Scientist: This site on a phage tail protein mixes acidic and basic side chains with exposed aromatic and aliphatic ones, mostly on helices. How does a small binder suit a surface that is both charged and greasy?

The target sequence is: MLKLNLKREPYWLDLNHGVRVKVKPATTALVMAARHAASVIDGKDHAAAGQRTATLITELAKLAVLAWEGVGDEKGKATSVTPEGIEALMELWPVADAFEREYLAALYLLDAEKNV

The starting minibinder, 65 residues long, is: SDMEYFQGLLAALSEAIYILDNLQNIIYDPEAGEGERREARRIFRKVYRIKRELKRLIMEFLDRQ

Modelled complex:
């Protein structure tokens, strides 16, 4: 069954490792906002490209994530989403990779969902 | 060797990231031509699939260690 425009409502993503995040639907506008935030990294070499890519993912998560489960403070107590918490979560390479894969890849790979 | 294989995967991933970053500059440039953006998106999709495969291979390698 092909469902176009399915992501008009917030929904949950499984990031593995016991972590789930509730996100706004991915849009070109959110990606452009994250790109703007990452643009402060302005080098043209491979290191800068890597840093911009990682920053884009983190900033996108800050904009998109509305709630989470499976994330606690240093004592393991459940916590609310904060920008600092998102930064810490995205420093975990497998979690950041899962977010990119589950949130962005569909937008990048499906022409029909790019209303841009 | 295994280490040379792993280092090759990392180098290939770094290159894919670099290419994708450059392509996004075209894709999201309002001043770029429509045909140029369309072609950049086409190439982006191909390179992005390669990036995903490289990450999968890296994860498999790390799981074997």
């Amino acid at each position: 069954m092909l469902k176009l425009n399915l992501k008009r409502e917030p929904y949950w993503l499984d990031l593995n490792h016991g972590v789930r995040v509730k996100v706004k639907p991915a849009t070109t506008a959110l990606v452009m906002a994250a790109r703007h935030a990452a643009s402060v990294i302005d080098g043209k070499d491979h290191a800068a490209a890597g840093q911009r890519t990682a920053t884009l993912i983190t900033e996108l998560a800050k904009l998109a994530v509305l709630a989470w489960e499976g994330v606690g403070d240093e004592k393991g107590k459940a916590t609310s989403v904060t920008p600092e918490g998102i930064e810490a979560l995205m420093e975990l390479w497998p979690v950041a990779d899962a977010f990119e894969r589950e949130y962005l890849a569909a937008l990048y790979l499906l022409d029909a969902e790019k209303n841009v | 060797s295994d280490m040379e294989y792993f280092q090759g995967l990392l180098a290939a991933l770094s290159e894919a990231i670099y290419i994708l970053d450059n392509l996004q500059n075209i894709i999201y440039d309002p001043e770029a031509g429509e045909g140029e953006r369309r072609e950049a998106r086409r190439i982006f999709r191909k390179v992005y699939r390669i990036k995903r495969e490289l990450k999968r291979l890296i994860m498999e390698f790390l799981d074997r260690q």

Colleague: We can follow its substitutions, each trial built on the running best. All structures and binding outcomes here are computed, and none is measured.

Scientist: Binder F44, in helix 2, rests against target Y108. Would F44W strengthen the grip?

Colleague: No, predicted binding stays roughly where it was. Tryptophan also reaches target A105, but binder Y48 loses its hydrogen bond to target E100 and some packing. Gains and losses may cancel, and F44 stays.

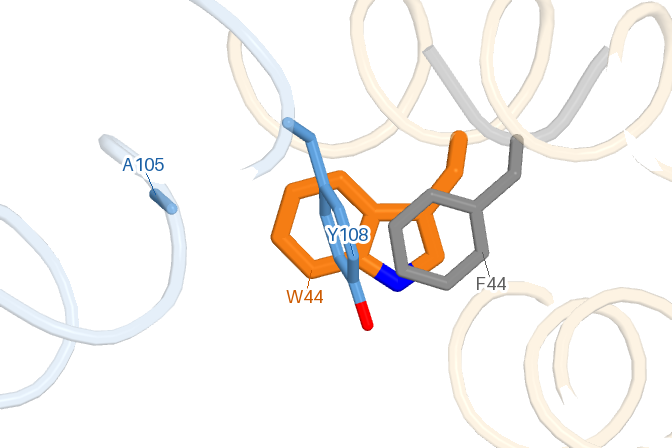
F44W is shown near target A105 and Y108, with the old side chain gray, the new one orange and target residues blue. In every panel, a dashed line is a polar contact in that particular model; the text follows the consensus of the predictions, so the two can differ.

Scientist: Binder Y48 makes that hydrogen bond and lies against target E100, A105, Y108 and L109. Is Y48P tighter or looser than the running best?

Colleague: Far looser, by prediction, with no reliable bound arrangement. Proline removes the ring and hydroxyl, and probably disrupts helix 2 as well.

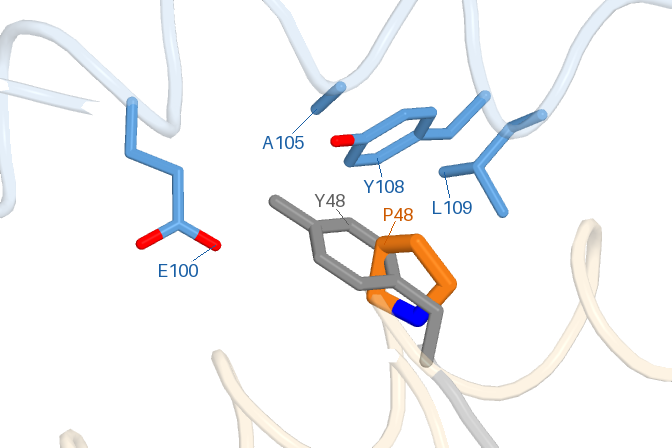
Y48P is laid onto the earlier design's pose, beside target E100, A105, Y108 and L109.

Scientist: Binder M59, late in helix 2, touches target W93. Does M59Y bind less or more avidly?

Colleague: About equally, in the prediction. Tyrosine keeps that contact and hydrogen-bonds to target D97, but binder K55 comes off target W93, perhaps offsetting the gain. M59 stays.

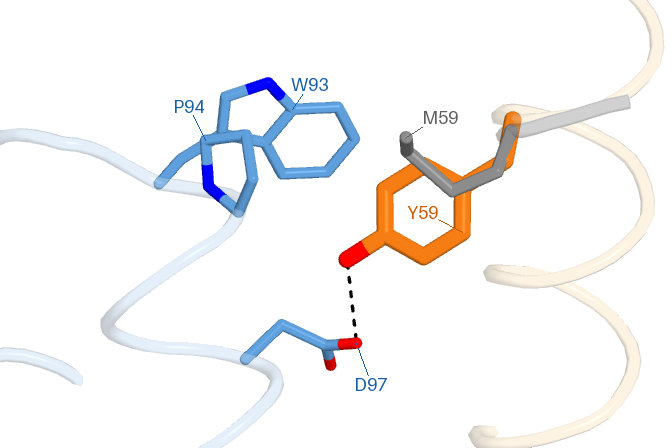
M59Y is shown with target W93, P94 and D97.

Scientist: In binder helix 1, E15 and Q24 hydrogen-bond to target H46 and Y108 respectively, while R45 in helix 2 touches target L109. Would E15D+Q24R+R45K strengthen binding?

Colleague: No, the predicted grip weakens greatly. Binder D15 and K45 keep their partners, and R24 hydrogen-bonds to target T53 and lies against target L56 and Y108. However, binder Y48 loses its hydrogen bond, and both it and binder R49 leave target L109. That may be the cost, though no single substitution can be blamed.

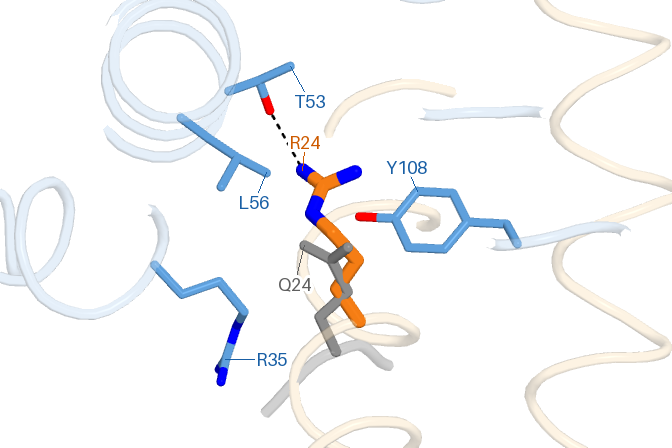
Q24R is shown with target R35, T53, L56 and Y108.

Scientist: Binder I17 touches target T53, and binder R41 has no lasting partner. Binder R52 forms salt bridges with target D97 and E100 while lying against the like-charged target R101. Is I17L+R41K+R52E tighter or looser?

Colleague: Much looser, as modelled, and no dependable pose emerges. Glutamate facing two target acids plausibly repels them, but the other substitutions could contribute.

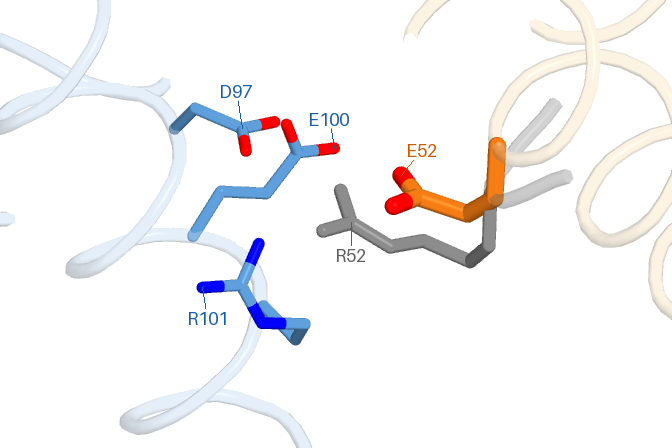
Binder R52E is shown with target D97, E100 and R101.

Scientist: Binder S14, in helix 1, only grazes target H46. Does S14G bind less or more avidly?

Colleague: Less avidly, the prediction says. Glycine still grazes that histidine, while binder Y48 loses target L109. The local contact explains little, but glycine may destabilize the helix.

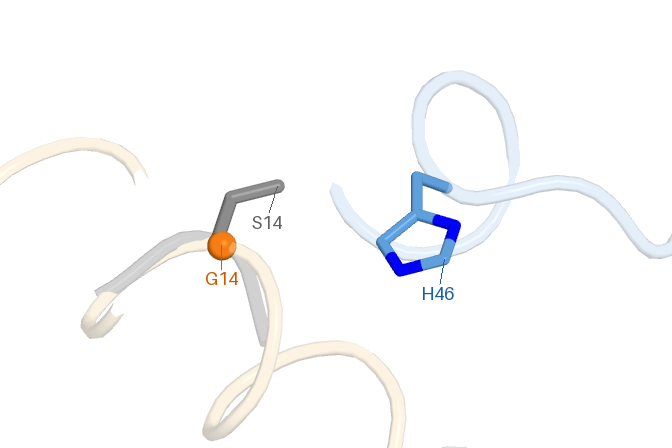
S14G is shown with target H46.

Scientist: Binder Y28, in helix 1, lies on target V31, M32 and R35. Would Y28W improve the grip?

Colleague: No, computed binding is about unchanged. Tryptophan adds target T28 and a hydrogen bond to target Y108, but binder Q24 loses its bond to that tyrosine, and binder Y48 its packing there. Contacts seem merely redistributed, and Y28 stays.

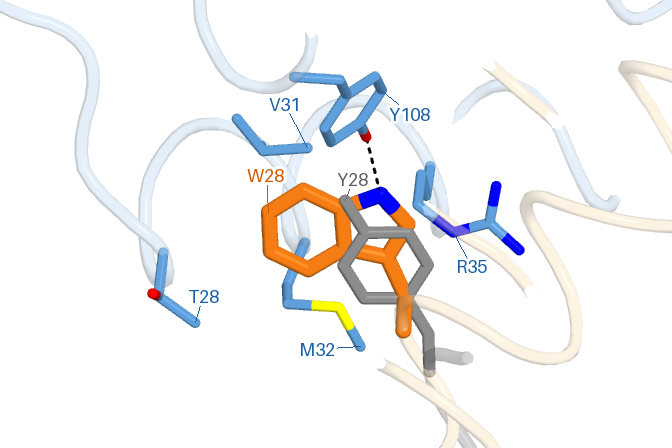
Y28W is shown with target T28, V31, M32, R35 and Y108.

Scientist: Binder D21, in helix 1, touches target A49 and forms a salt bridge with target R52. Binder E15 and Q24 bond to target H46 and Y108. Is E15H+D21L+Q24N tighter or looser?

Colleague: Far looser in the prediction, with no trustworthy placement. Losing the salt bridge is a plausible cause, though this trial cannot separate the three changes.

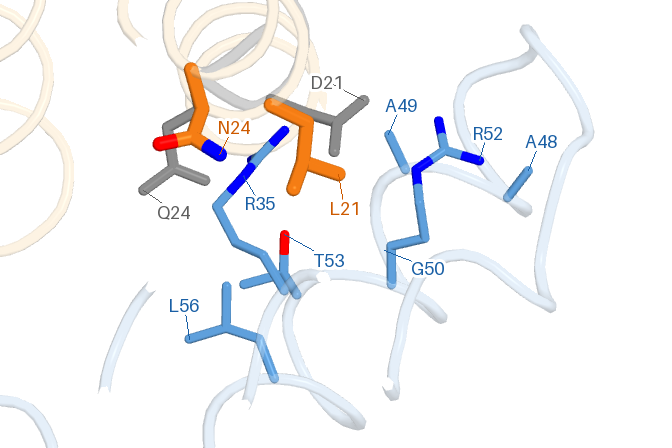
D21L and Q24N are laid onto the earlier design's pose, near target R35, A48, A49, G50, R52, T53 and L56.

Scientist: Does D21Y alone, replacing that partner of target A49 and R52, bind less or more avidly?

Colleague: Much less avidly, as computed, and its position on the target is uncertain. Either the lost charge or the added bulk could be responsible.

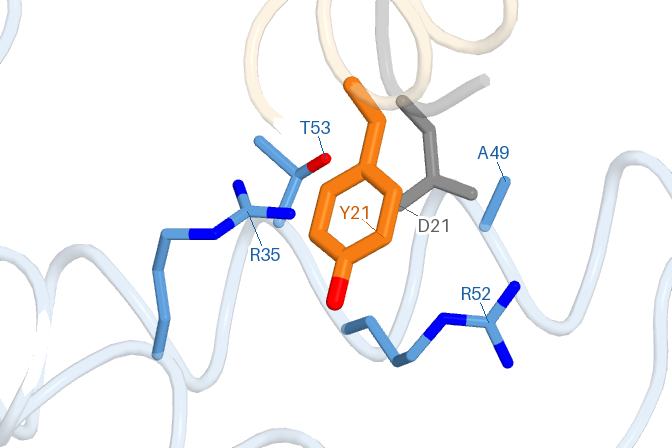
D21Y is shown with target R35, A49, R52 and T53.

Scientist: D21N keeps nearly the same shape beside target A49 and R52. Would it strengthen the grip?

Colleague: No, predicted binding weakens sharply, again without a reliable pose. Since even a similarly sized neutral residue fares badly, the negative charge facing target R52 is probably what matters.

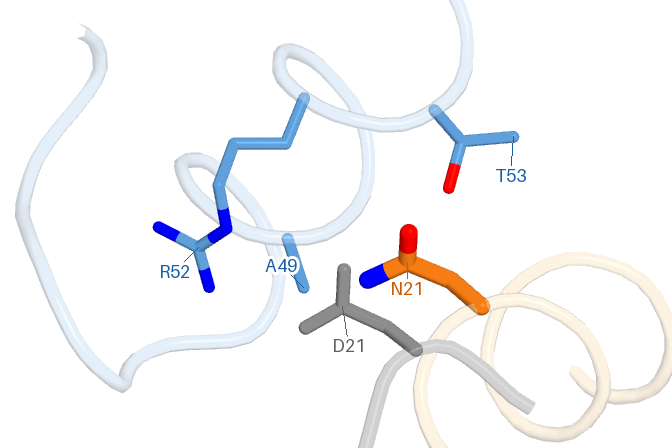
D21N is shown with target A49, R52 and T53.

Scientist: F44Y adds a hydroxyl to the binder ring touching target Y108. Is that tighter or looser?

Colleague: Looser, by prediction. The ring contact survives, but binder Q24 and Y48 lose their hydrogen bonds, and Y48 leaves target L109. Accommodating the hydroxyl may unsettle these neighbours.

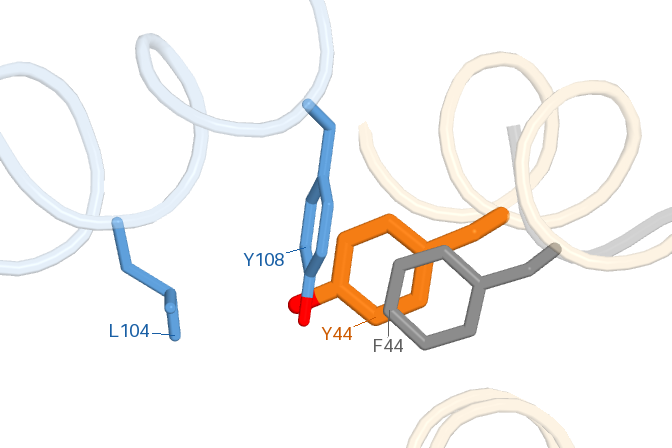
F44Y is shown with target L104 and Y108.

Scientist: Binder F6, early in helix 1, has no persistent contact with the target. Does F6Y bind less or more avidly?

Colleague: More avidly, as modelled, so F6Y joins the running best. Tyrosine makes no lasting target contact either, so the contacts do not explain the gain.

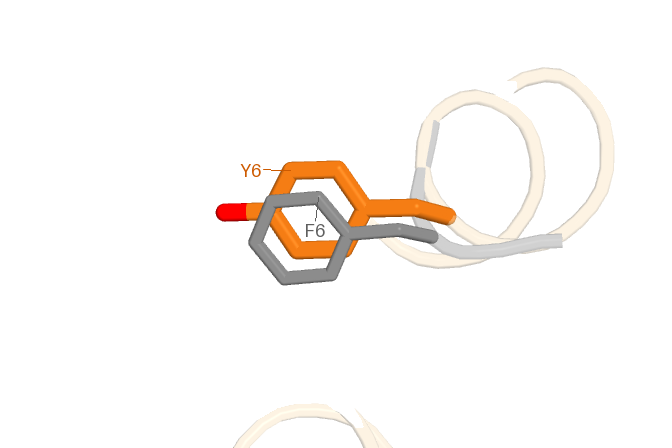
F6Y is shown with no target residue close enough to be drawn.

Scientist: With that carried forward, would F44I, replacing the binder ring against target Y108, strengthen the grip?

Colleague: No, it weakens the predicted grip. Isoleucine still touches that tyrosine, but binder Y48 loses packing on target E100 and L109, and binder R52 loses its bridge to target E100. Taken with the earlier variants, this suggests that the position suits an aromatic ring without a hydroxyl.

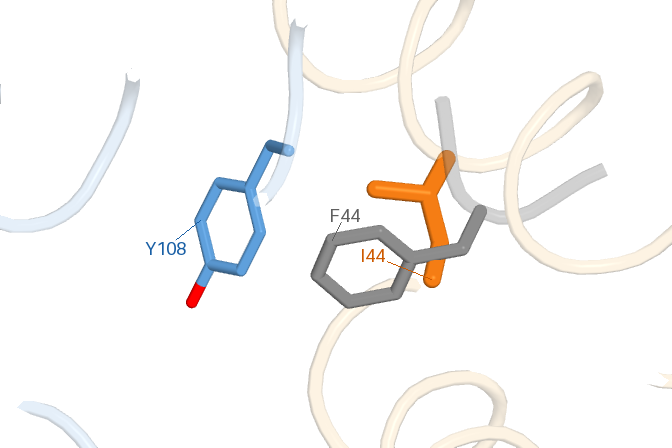
F44I is shown with target Y108.

Scientist: Binder Y28 now rests on target M32 and R35. In helix 2, binder K51 pairs with target E100, and binder R52 with target D97 and E100. Is Y28F+K51R+R52I tighter or looser?

Colleague: Looser, as computed. Binder F28 and R51 keep those contacts, while I52 gives up the bridges and only brushes target L109. Losing them with little in return may hurt, but the substitutions are not tested separately.

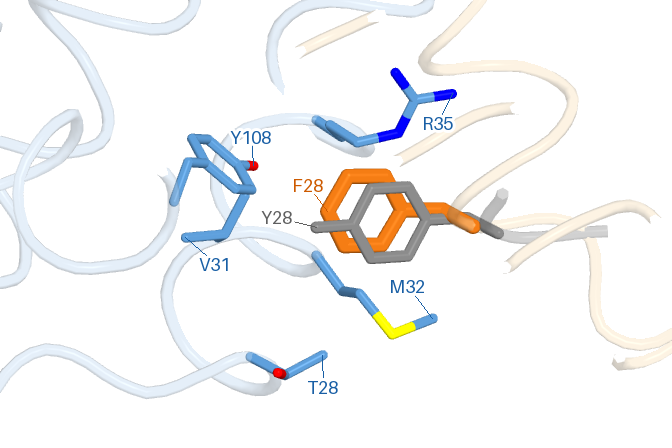
Y28F is shown with target T28, V31, M32, R35 and Y108.

Scientist: Binder S14 grazes target H46, binder Q24 bonds to target Y108, and binder K51 pairs with target E100. Does S14T+Q24S+K51Y bind less or more avidly?

Colleague: More avidly, in the prediction, and all three enter the running best. Threonine settles against target H46, and serine hydrogen-bonds to target R35, with a backbone bond too. Tyrosine both lies against target E100 and hydrogen-bonds to it. Binder I17 also gains target A49. The fit may be closer along both helices, but no one substitution earns the credit.

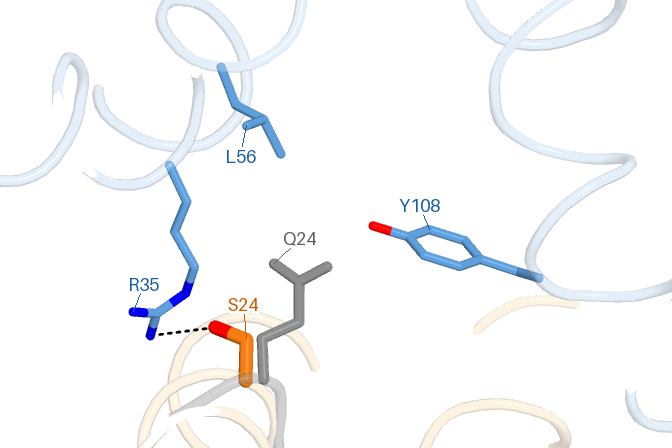
Q24S is shown with target R35, L56 and Y108.

Scientist: Binder R52 still bridges target D97 and E100, next to target R101. Would R52L strengthen the grip?

Colleague: Yes, it strengthens predicted binding and is carried forward. Leucine lies against target R101, with a backbone hydrogen bond to it, and binder M59 gains target D97. Relief of repulsion probably outweighs the lost bridges, since binder K55 still pairs with both acids. The earlier isoleucine, in different company, did not make this packing contact.

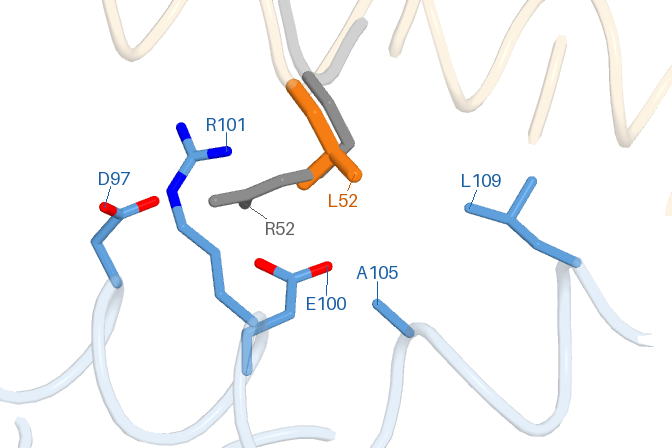
Binder R52L is shown with target D97, E100, R101, A105 and L109.

Scientist: Binder Y51 lies against target E100 and hydrogen-bonds to it. Relative to the running best, is Y51R tighter or looser?

Colleague: Looser, as modelled, so Y51 stays. Arginine forms a salt bridge with target E100 but loses the packing. A ring with a hydrogen bond may be worth more here than a flexible ion pair competing with water.

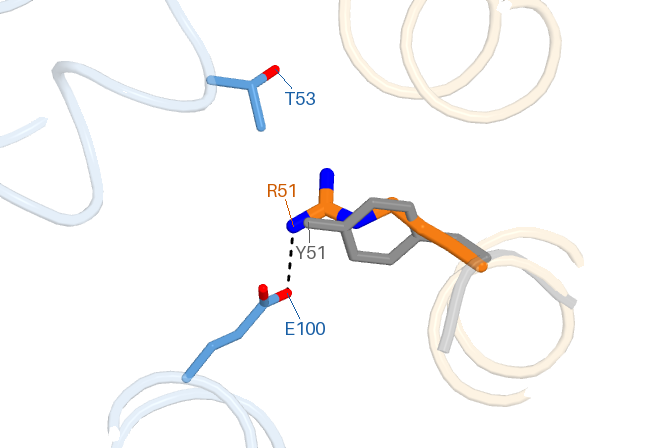
Y51R is shown with target T53 and E100.

Scientist: Which design is best overall?

Colleague: The one carrying F6Y+S14T+Q24S+K51Y+R52L. It is predicted to bind far better than the start, and its interface is modelled with confidence.

Its sequence is: SDMEYYQGLLAALTEAIYILDNLSNIIYDPEAGEGERREARRIFRKVYRIYLELKRLIMEFLDRQ

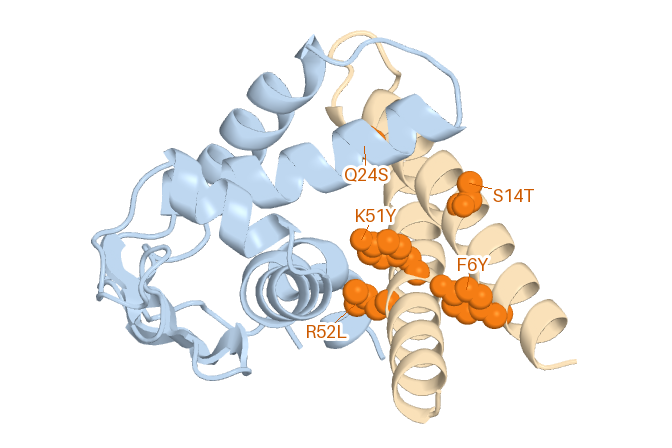
The whole final complex is shown with the target pale blue, the binder pale orange and side chains that differ from the start as orange spheres.

Scientist: So what does this target want from a binder?

Colleague: On binder helix 1, the predictions favor a negative charge at position 21, facing target R52. Around it, binder T14, E15 and Y18 meet target H46, the small polar S24 and N25 hydrogen-bond to target R35, and an aromatic ring at 28 covers target M32 and R35.

On helix 2, they favor phenylalanine or tryptophan at 44 against target Y108, and tyrosine at 48 reaching from target E100 to target A105, Y108 and L109. The charged patch seems best met by tyrosine at 51 for target E100, leucine at 52 beside target R101, and lysine at 55 for target D97 and E100. Binder I58 and M59 cover target W93, with tyrosine tolerated at 59. Tyrosine at 6 is also favored, for no reason visible in the contacts.

The predictions argue against neutralizing binder D21, putting glycine at 14 or proline at 48, using tyrosine or isoleucine at 44, or exchanging the tyrosine at 51 for arginine. They also suggest judging each salt bridge by its surroundings: the one at binder 21 appears essential, while those at binder 52, beside a like charge, are better traded for leucine's packing.